User: The target is Replication factor A protein 3 from Sistotremastrum: MAQIEDVRINGKMMGEYVGKIARMVGKVNRVVDRSAVFTTSDGMTISVTLLPDAKITDTIVEFVGQVVNDTTLKMLAVYNMGDDEDLLSVVDQTVELIHKPQFSNMFY

The starting nanobody, numbered sequentially along its chain: QVKLQESGGGLVQPGGSLRLSCASSVPVSGADLMGWYRQAPGKQRELVAGIFGNGGIYYADSVKGRFTISRDDAKNTVFLQMNSLTTEDTAVYYCNALIFSGNRLSLYWGQGTQVTVSS

Co-folded model of the target and the binder:
């Protein structure tokens, strides 16, 4: 269980992780009917199914959740990360690097 | 709290060299990634070079063969040697530390150092 919580992905990787738990940093655009419209670090728009007591106070968050399909994440936890949208490109470049074969054994 | 301080920027002619330094308040070998980013006017901040905690090194294609990243663990300092500079390398250069702490990702930035390549 702990190893699954350390896997950070971006939007284009979601299809490879269907049924698994992943961490995704992105921007919350709006919350509608217990769902968040969420822009992933690589710029894809997805839906995050929220827990009833989700506390989203910042524009940039990290969701931990189960990947339902390539456009939907089911929330398990959320961590507020501020409002600086420039963080997304930095995080995405980092996610892409940690998934490269020469570096992947350092992170998961 | 992590503090990063860049130095070594300045004005240089095309074809010239500069060496940037980043002093860290924490052991540089303890960060999962130490990196140099740059931001030119009107552009997004881009990763130029990075050094991982295990010593693995990344370079952006635009700087391969011209830039060298290194670290001195005893001095808690990361360096970026920049050779064969062109006007396209003009930017503010930022040192960055990425640290995974439990279930959280933490990014720390220096204040930046200006590099200007102009005749």
């Amino acid at each position: 269980m702990a190893q699954i919580e350390d896997v950070r992905i971006n939007g284009k990787m979601m299809g490879e992780y269907v049924g698994k738990i992943a961490r995704m940093v992105g921007k919350v655009n709006r919350v509608v009917d217990r769902s968040a419209v969420f822009t992933t670090s690589d710029g894809m728009t997805i839906s995050v199914t929220l827990l009833p007591d989700a506390k989203i106070t910042d524009t940039i968050v990290e969701f931990v959740g189960q990947v339902v399909n390539d456009t939907t994440l089911k929330m398990l936890a959320v961590y507020n990360m501020g409002d600086d949208e420039d963080l997304l490109s930095v995080v995405d470049q980092t996610v892409e690097l940690i998934h490269k074969p020469q570096f992947s054994n350092m992170f998961y | 709290q992590v503090k990063l301080q860049e130095s070594g920027g300045g004005l240089v002619q095309p074809g010239g060299s500069l060496r940037l330094s980043c002093a860290s308040s924490v052991p540089v070998s303890g960060a999962d990634l130490m990196g140099w980013y740059r931001q030119a006017p009107g552009k997004q901040r881009e990763l130029v070079a990075g050094i991982f905690g295990n010593g693995g090194i990344y370079y952006a294609d635009s700087v391969k063969g011209r830039f060298t990243i290194s670290r001195d663990d005893a001095k808690n300092t990361v360096f970026l040697q920049m050779n064969s500079l062109t006007t396209e390398d003009t930017a503010v250069y930022y040192c960055n530390a990425l640290i995974f702490s439990g279930n959280r990702l933490s990014l720390y930035w220096g204040q930046g150092t200006q590099v200007t390549v102009s005749s």

Model: Every structure and binding outcome here is predicted rather than measured.

User: What does Phe52Ile/Leu105Gln/Leu107Val do to the nanobody?

Model: Computed binding goes down. In the parent, Phe52 of CDR2 rests against target Leu97, Phe103, Met106 and Phe107. In CDR3, Leu105 meets target Arg8, and Leu107 meets target Leu87 and Val90. Losing hydrophobic surface may hurt, but this design has no reliable pose to confirm it.

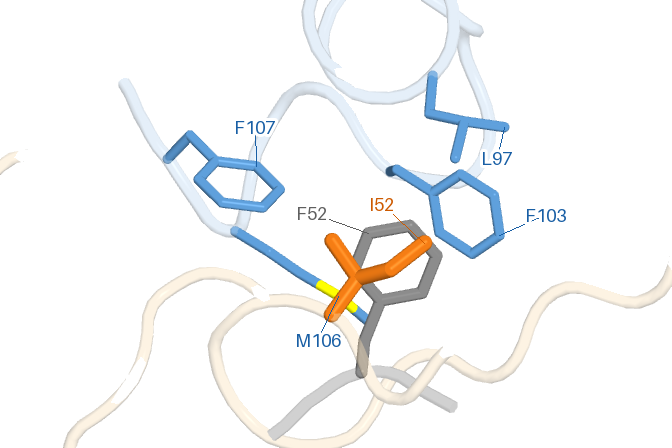
Phe52Ile, old side chain gray and new orange, with target Leu97, Phe103, Met106 and Phe107 in blue. In every panel, a dashed line is a polar contact in that particular model; some don't hold up in repeat predictions, and the text doesn't count them.

User: What about Ile57Thr?

Model: Computed binding holds about level, so the parent stays. Either side chain at this CDR2 position only grazes target Phe103.

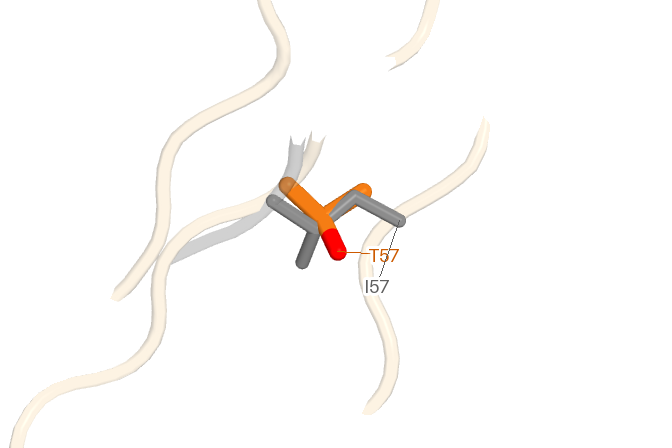
Ile57Thr, with no target residue near enough to draw.

User: And Phe52Tyr/Gly102Thr/Leu105Phe?

Model: This design lowers computed binding. It adds a hydroxyl to a ring facing a hydrophobic patch, bulk beside target Arg8, and a side chain at Gly102, which has no lasting contact. The pose is uncertain, and no swap can be singled out.

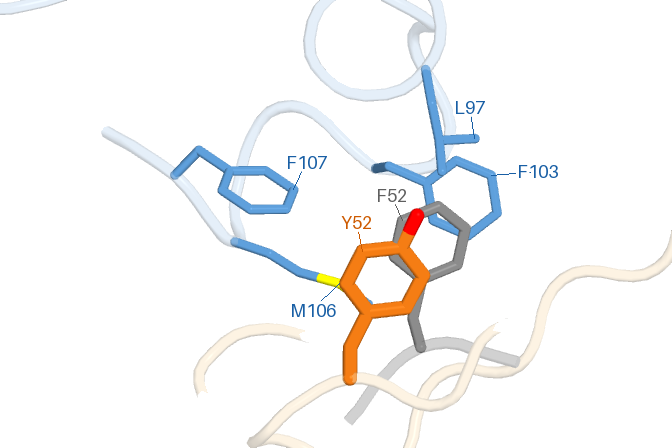
Phe52Tyr with target Leu97, Phe103, Met106 and Phe107.

User: How does Ile57Val fare?

Model: Computed binding is essentially unchanged. Valine brushes target Phe103 as isoleucine does, suggesting this side chain contributes little.

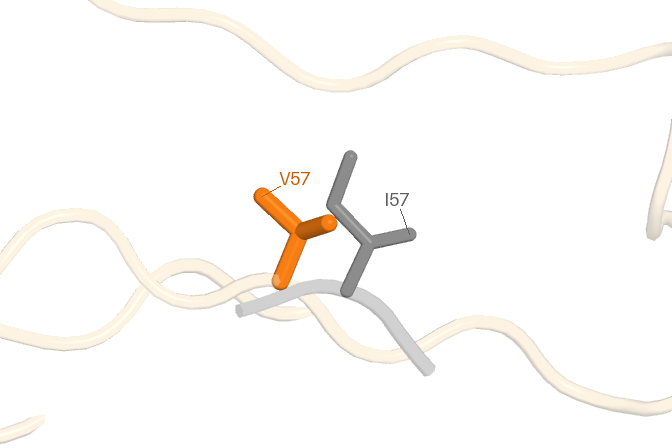
Ile57Val, with no target residue in drawing range.

User: What happens with Tyr58Arg?

Model: Computed binding drops. Tyr58 in CDR2 lies against target Leu97, which a charged side chain may suit poorly, though arginine's contacts cannot be modelled reliably.

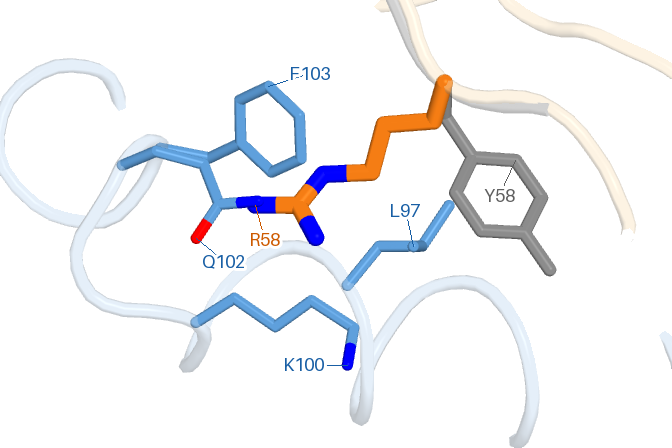
Tyr58Arg overlaid on the parent's pose, with target Leu97, Lys100, Gln102 and Phe103.

User: And Tyr58Met/Asn103Asp/Leu105Tyr?

Model: It sends computed binding down. The parent's residues touch target Leu97, Arg23 and Arg8, respectively, Asn103 through a backbone hydrogen bond. Without a dependable new pose, the cause stays open.

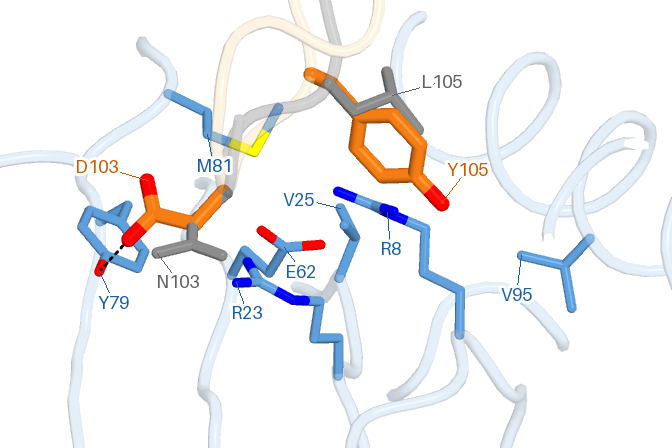
Leu105Tyr and Asn103Asp, with target residues including Arg8, Arg23 and Tyr79.

User: What does Tyr58Asn do?

Model: Computed binding stays about the same. Asparagine still reaches target Leu97, so the ring seems dispensable, although framework Arg45 loses its backbone hydrogen bond to target Gln93. The starting nanobody remains the parent.

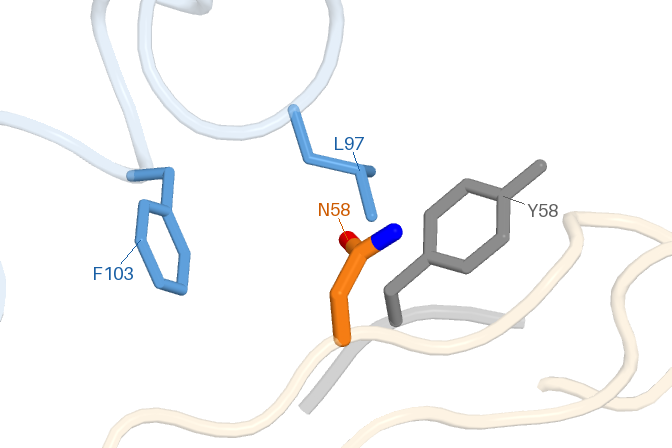
Tyr58Asn with target Leu97 and Phe103.

User: What about Asn103Val?

Model: Computed binding goes up sharply, and this design becomes the parent. The CDR3 valine keeps the backbone hydrogen bond to target Arg23 and adds packing against target Tyr79, whose ring plausibly suits a nonpolar neighbor. Binder Phe100 also trades packing against target Arg8 for a backbone hydrogen bond to it.

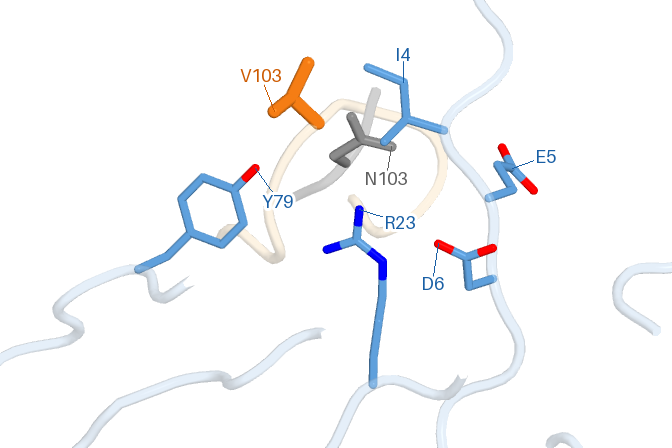
Asn103Val with target residues including Arg23 and Tyr79.

User: And Phe100Tyr?

Model: Computed binding falls. This CDR3 residue keeps its contacts with target Arg8, Ile98 and Phe107, and now also leans on Arg8 and hydrogen-bonds to its backbone. These contacts do not explain the decline.

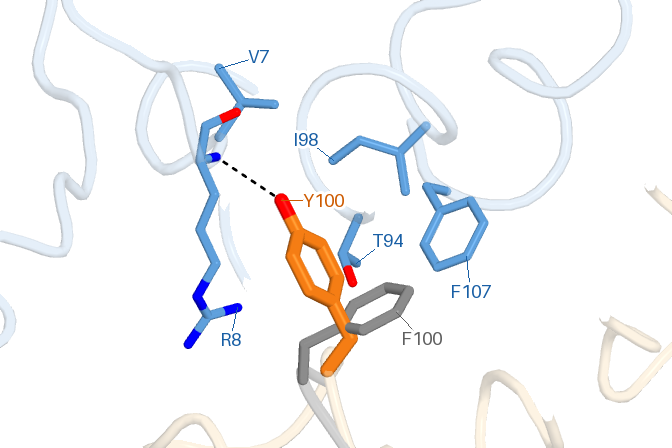
Phe100Tyr with target residues including Arg8, Ile98 and Phe107.

User: How does Asn54Asp/Phe100Tyr/Ser101Glu fare?

Model: Computed binding goes down. Position 54 in CDR2 loses its contact with target Met106, Tyr100 hydrogen-bonds to target Arg8 but leaves Ile98 and Phe107, and Glu101 finds no steady partner. The pose shifts, bringing binder Arg45 into a salt bridge with target Asp86. The lost packing may outweigh that gain.

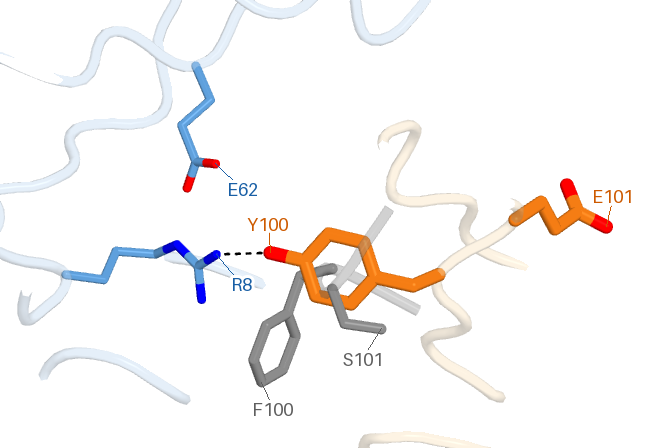
Phe100Tyr and Ser101Glu with target Arg8 and Glu62, the parent overlaid on the new pose.

User: What happens with Phe100Asp?

Model: Computed binding rises, making this the parent. Aspartate gives up the ring's packing and forms a salt bridge with target Arg8, a likely source of the gain. The nanobody also shifts: Leu33 meets target Thr94, framework Tyr37 leaves target Val90 to hydrogen-bond with Gln93, and binder Arg45 and Leu47 lose their backbone bonds to that glutamine.

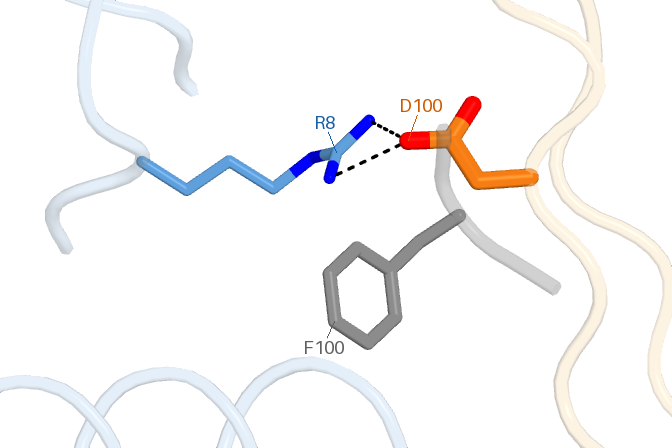
Phe100Asp with target Arg8, the previous parent overlaid on the new pose.

User: And Gly55Tyr/Asn96Tyr/Leu107Arg?

Model: Computed binding goes far down. In the parent, Gly55 skims target Met106 and Asn96 skims target Val90, while Leu107 sits against target Asp86, Leu87 and Val90. Crowding by the rings or charge in a partly hydrophobic site could be responsible, but no trustworthy pose emerges.

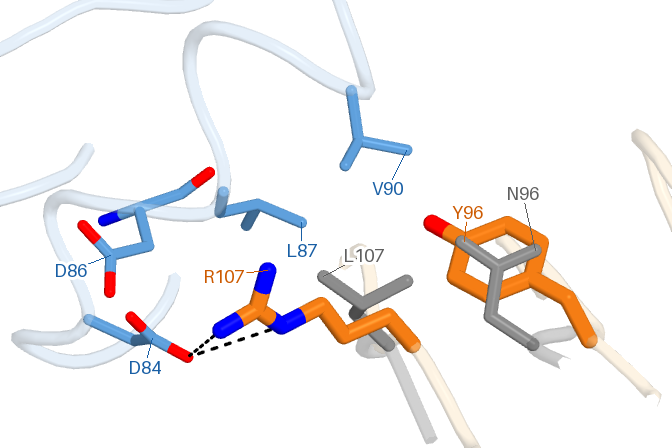
Leu107Arg and Asn96Tyr with target Asp84, Asp86, Leu87 and Val90.

User: What does Leu33Tyr do?

Model: It brings computed binding down steeply. This CDR1 side chain moves from target Thr94 to Val90. Binder Leu105 loses target Leu87, and framework Trp109 loses its hydrogen bond to target Asp86, suggesting that the larger ring disturbs the fit along the helix.

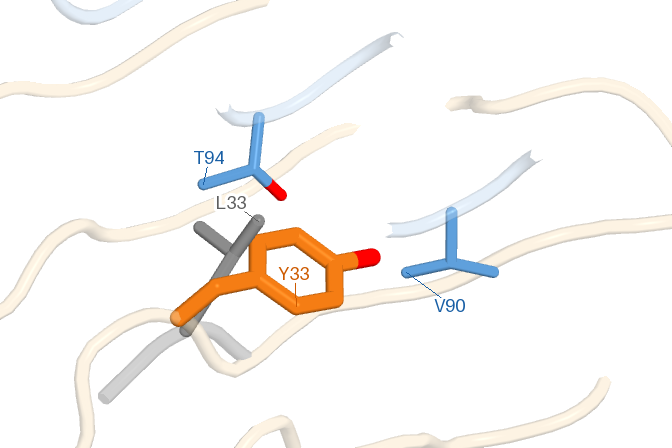
Leu33Tyr with target Val90 and Thr94.

User: What about Asp100Ala?

Model: Computed binding plunges. Alanine cannot keep the salt bridge to target Arg8, nor offer the broad packing of phenylalanine. That probably explains the loss, though the new pose is unreliable.

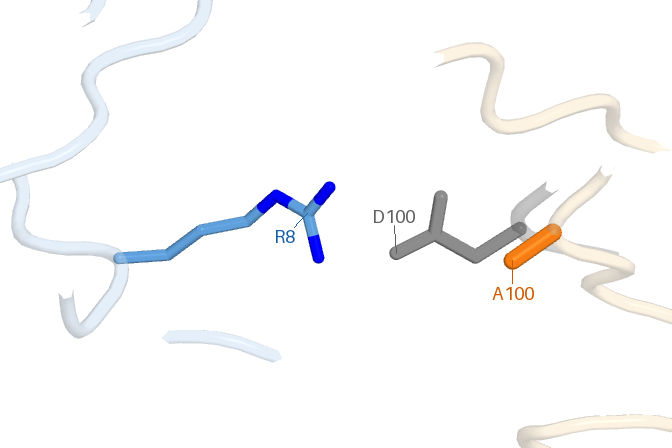
Asp100Ala overlaid on the parent's pose, with target Arg8.

User: And Tyr58Ser/Leu98Gly/Leu105Phe?

Model: There is a large drop in computed binding. The parent's Tyr58 contacts target Leu97 and Phe103, its Leu98 lightly touches the helix around target Val90, and its Leu105 meets target Arg8, Met81 and Leu87. Shrinking the first two and enlarging the third may spoil the fit, but the pose is too uncertain to tell.

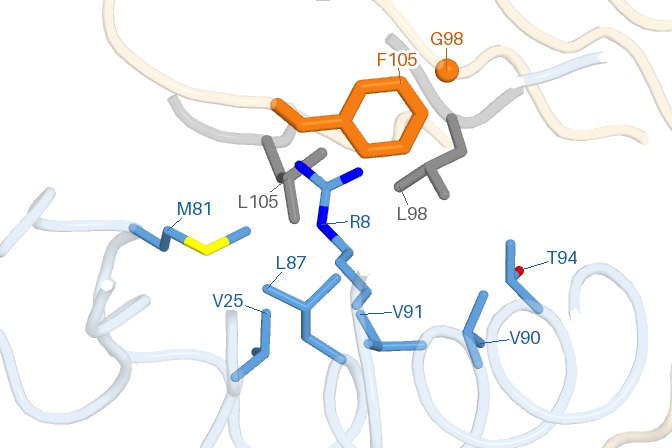
Leu105Phe and Leu98Gly, with target residues including Arg8, Met81, Leu87 and Val90.

User: How does Asp32Tyr/Asp100Tyr/Val103Asn fare?

Model: Computed binding goes up, and all three swaps carry forward. In CDR1, Tyr32 settles against target Thr94, where aspartate has no stable contact. Tyr100 exchanges the salt bridge for packing against target Glu5 and a hydrogen bond to target Arg23, while Asn103 keeps valine's contact with target Tyr79. No swap can take sole credit. Since Phe100Tyr lowers computed binding in an earlier parent, tyrosine's value probably depends on its surroundings.

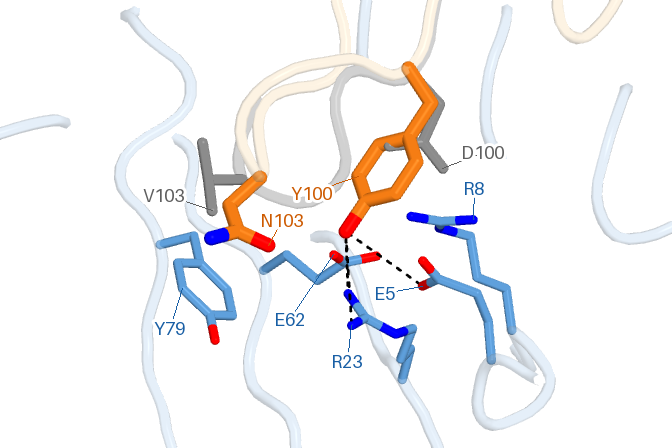
Asp100Tyr and Val103Asn, with target residues including Glu5, Arg8, Arg23 and Tyr79.

User: What happens with Leu33Phe/Gly56Ala/Ile57Thr?

Model: Computed binding barely moves, so the parent stays. Phe33 keeps the contact with target Thr94, and Ala56 fits against target Phe103 and Met106. However, position 57 loses a backbone hydrogen bond to target Gln102, and binder Tyr32 leaves target Thr94. Gains and losses may cancel.

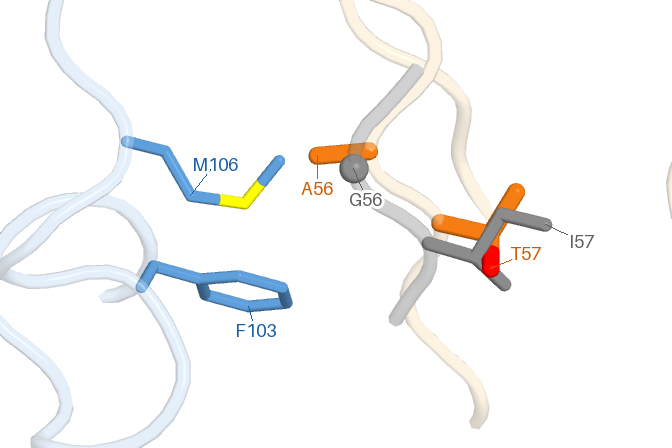
Gly56Ala and Ile57Thr with target Phe103 and Met106.

User: Which design is best overall?

Model: The one made by Asp32Tyr/Asp100Tyr/Val103Asn, with computed binding far above the start and a confidently predicted interface. Because position 103 reverts, its net change is just Asp32Tyr/Phe100Tyr.

Its sequence: QVKLQESGGGLVQPGGSLRLSCASSVPVSGAYLMGWYRQAPGKQRELVAGIFGNGGIYYADSVKGRFTISRDDAKNTVFLQMNSLTTEDTAVYYCNALIYSGNRLSLYWGQGTQVTVSS

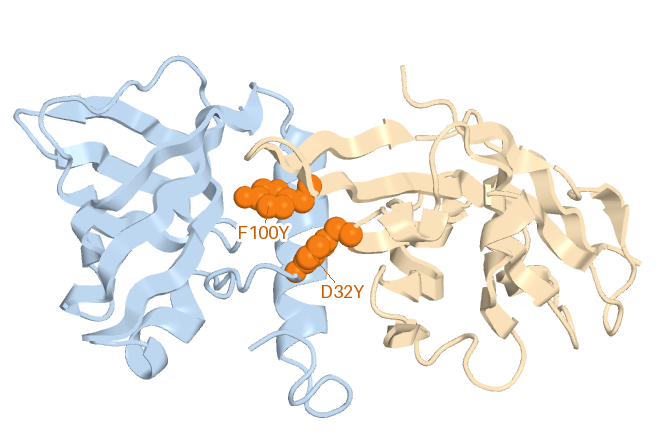
The final complex, target pale blue and binder pale orange, with side chains that differ from the start as orange spheres.

User: What does this target want from a binder?

Model: The predictions favor hydrophobic and aromatic cover along the target's helix from Asp86 to Ile98. Binder Leu107 and Trp109 lie on target Val90, binder Tyr32, Leu33 and Leu98 on target Thr94, and binder Phe52 on the patch around target Leu97 and Phe107. The framework adds polar anchors, Tyr37 to target Gln93 and Arg45 to target Asp86.

In CDR3, they favor a side chain at 100 that engages a target arginine: aspartate with Arg8 or, alongside binder Tyr32 and Asn103, tyrosine with Arg23. Position 103 does best when it reaches target Tyr79, as valine or, in the final setting, asparagine. Binder position 57 tolerates valine or threonine, and 58 tolerates asparagine, at least in the starting design.

The predictions disfavor tyrosine at 33, arginine at 58 and alanine at 100. Every design altering binder Phe52, Leu105 or Leu107 also lowers computed binding, though always alongside other swaps, so keeping those residues is the cautious choice.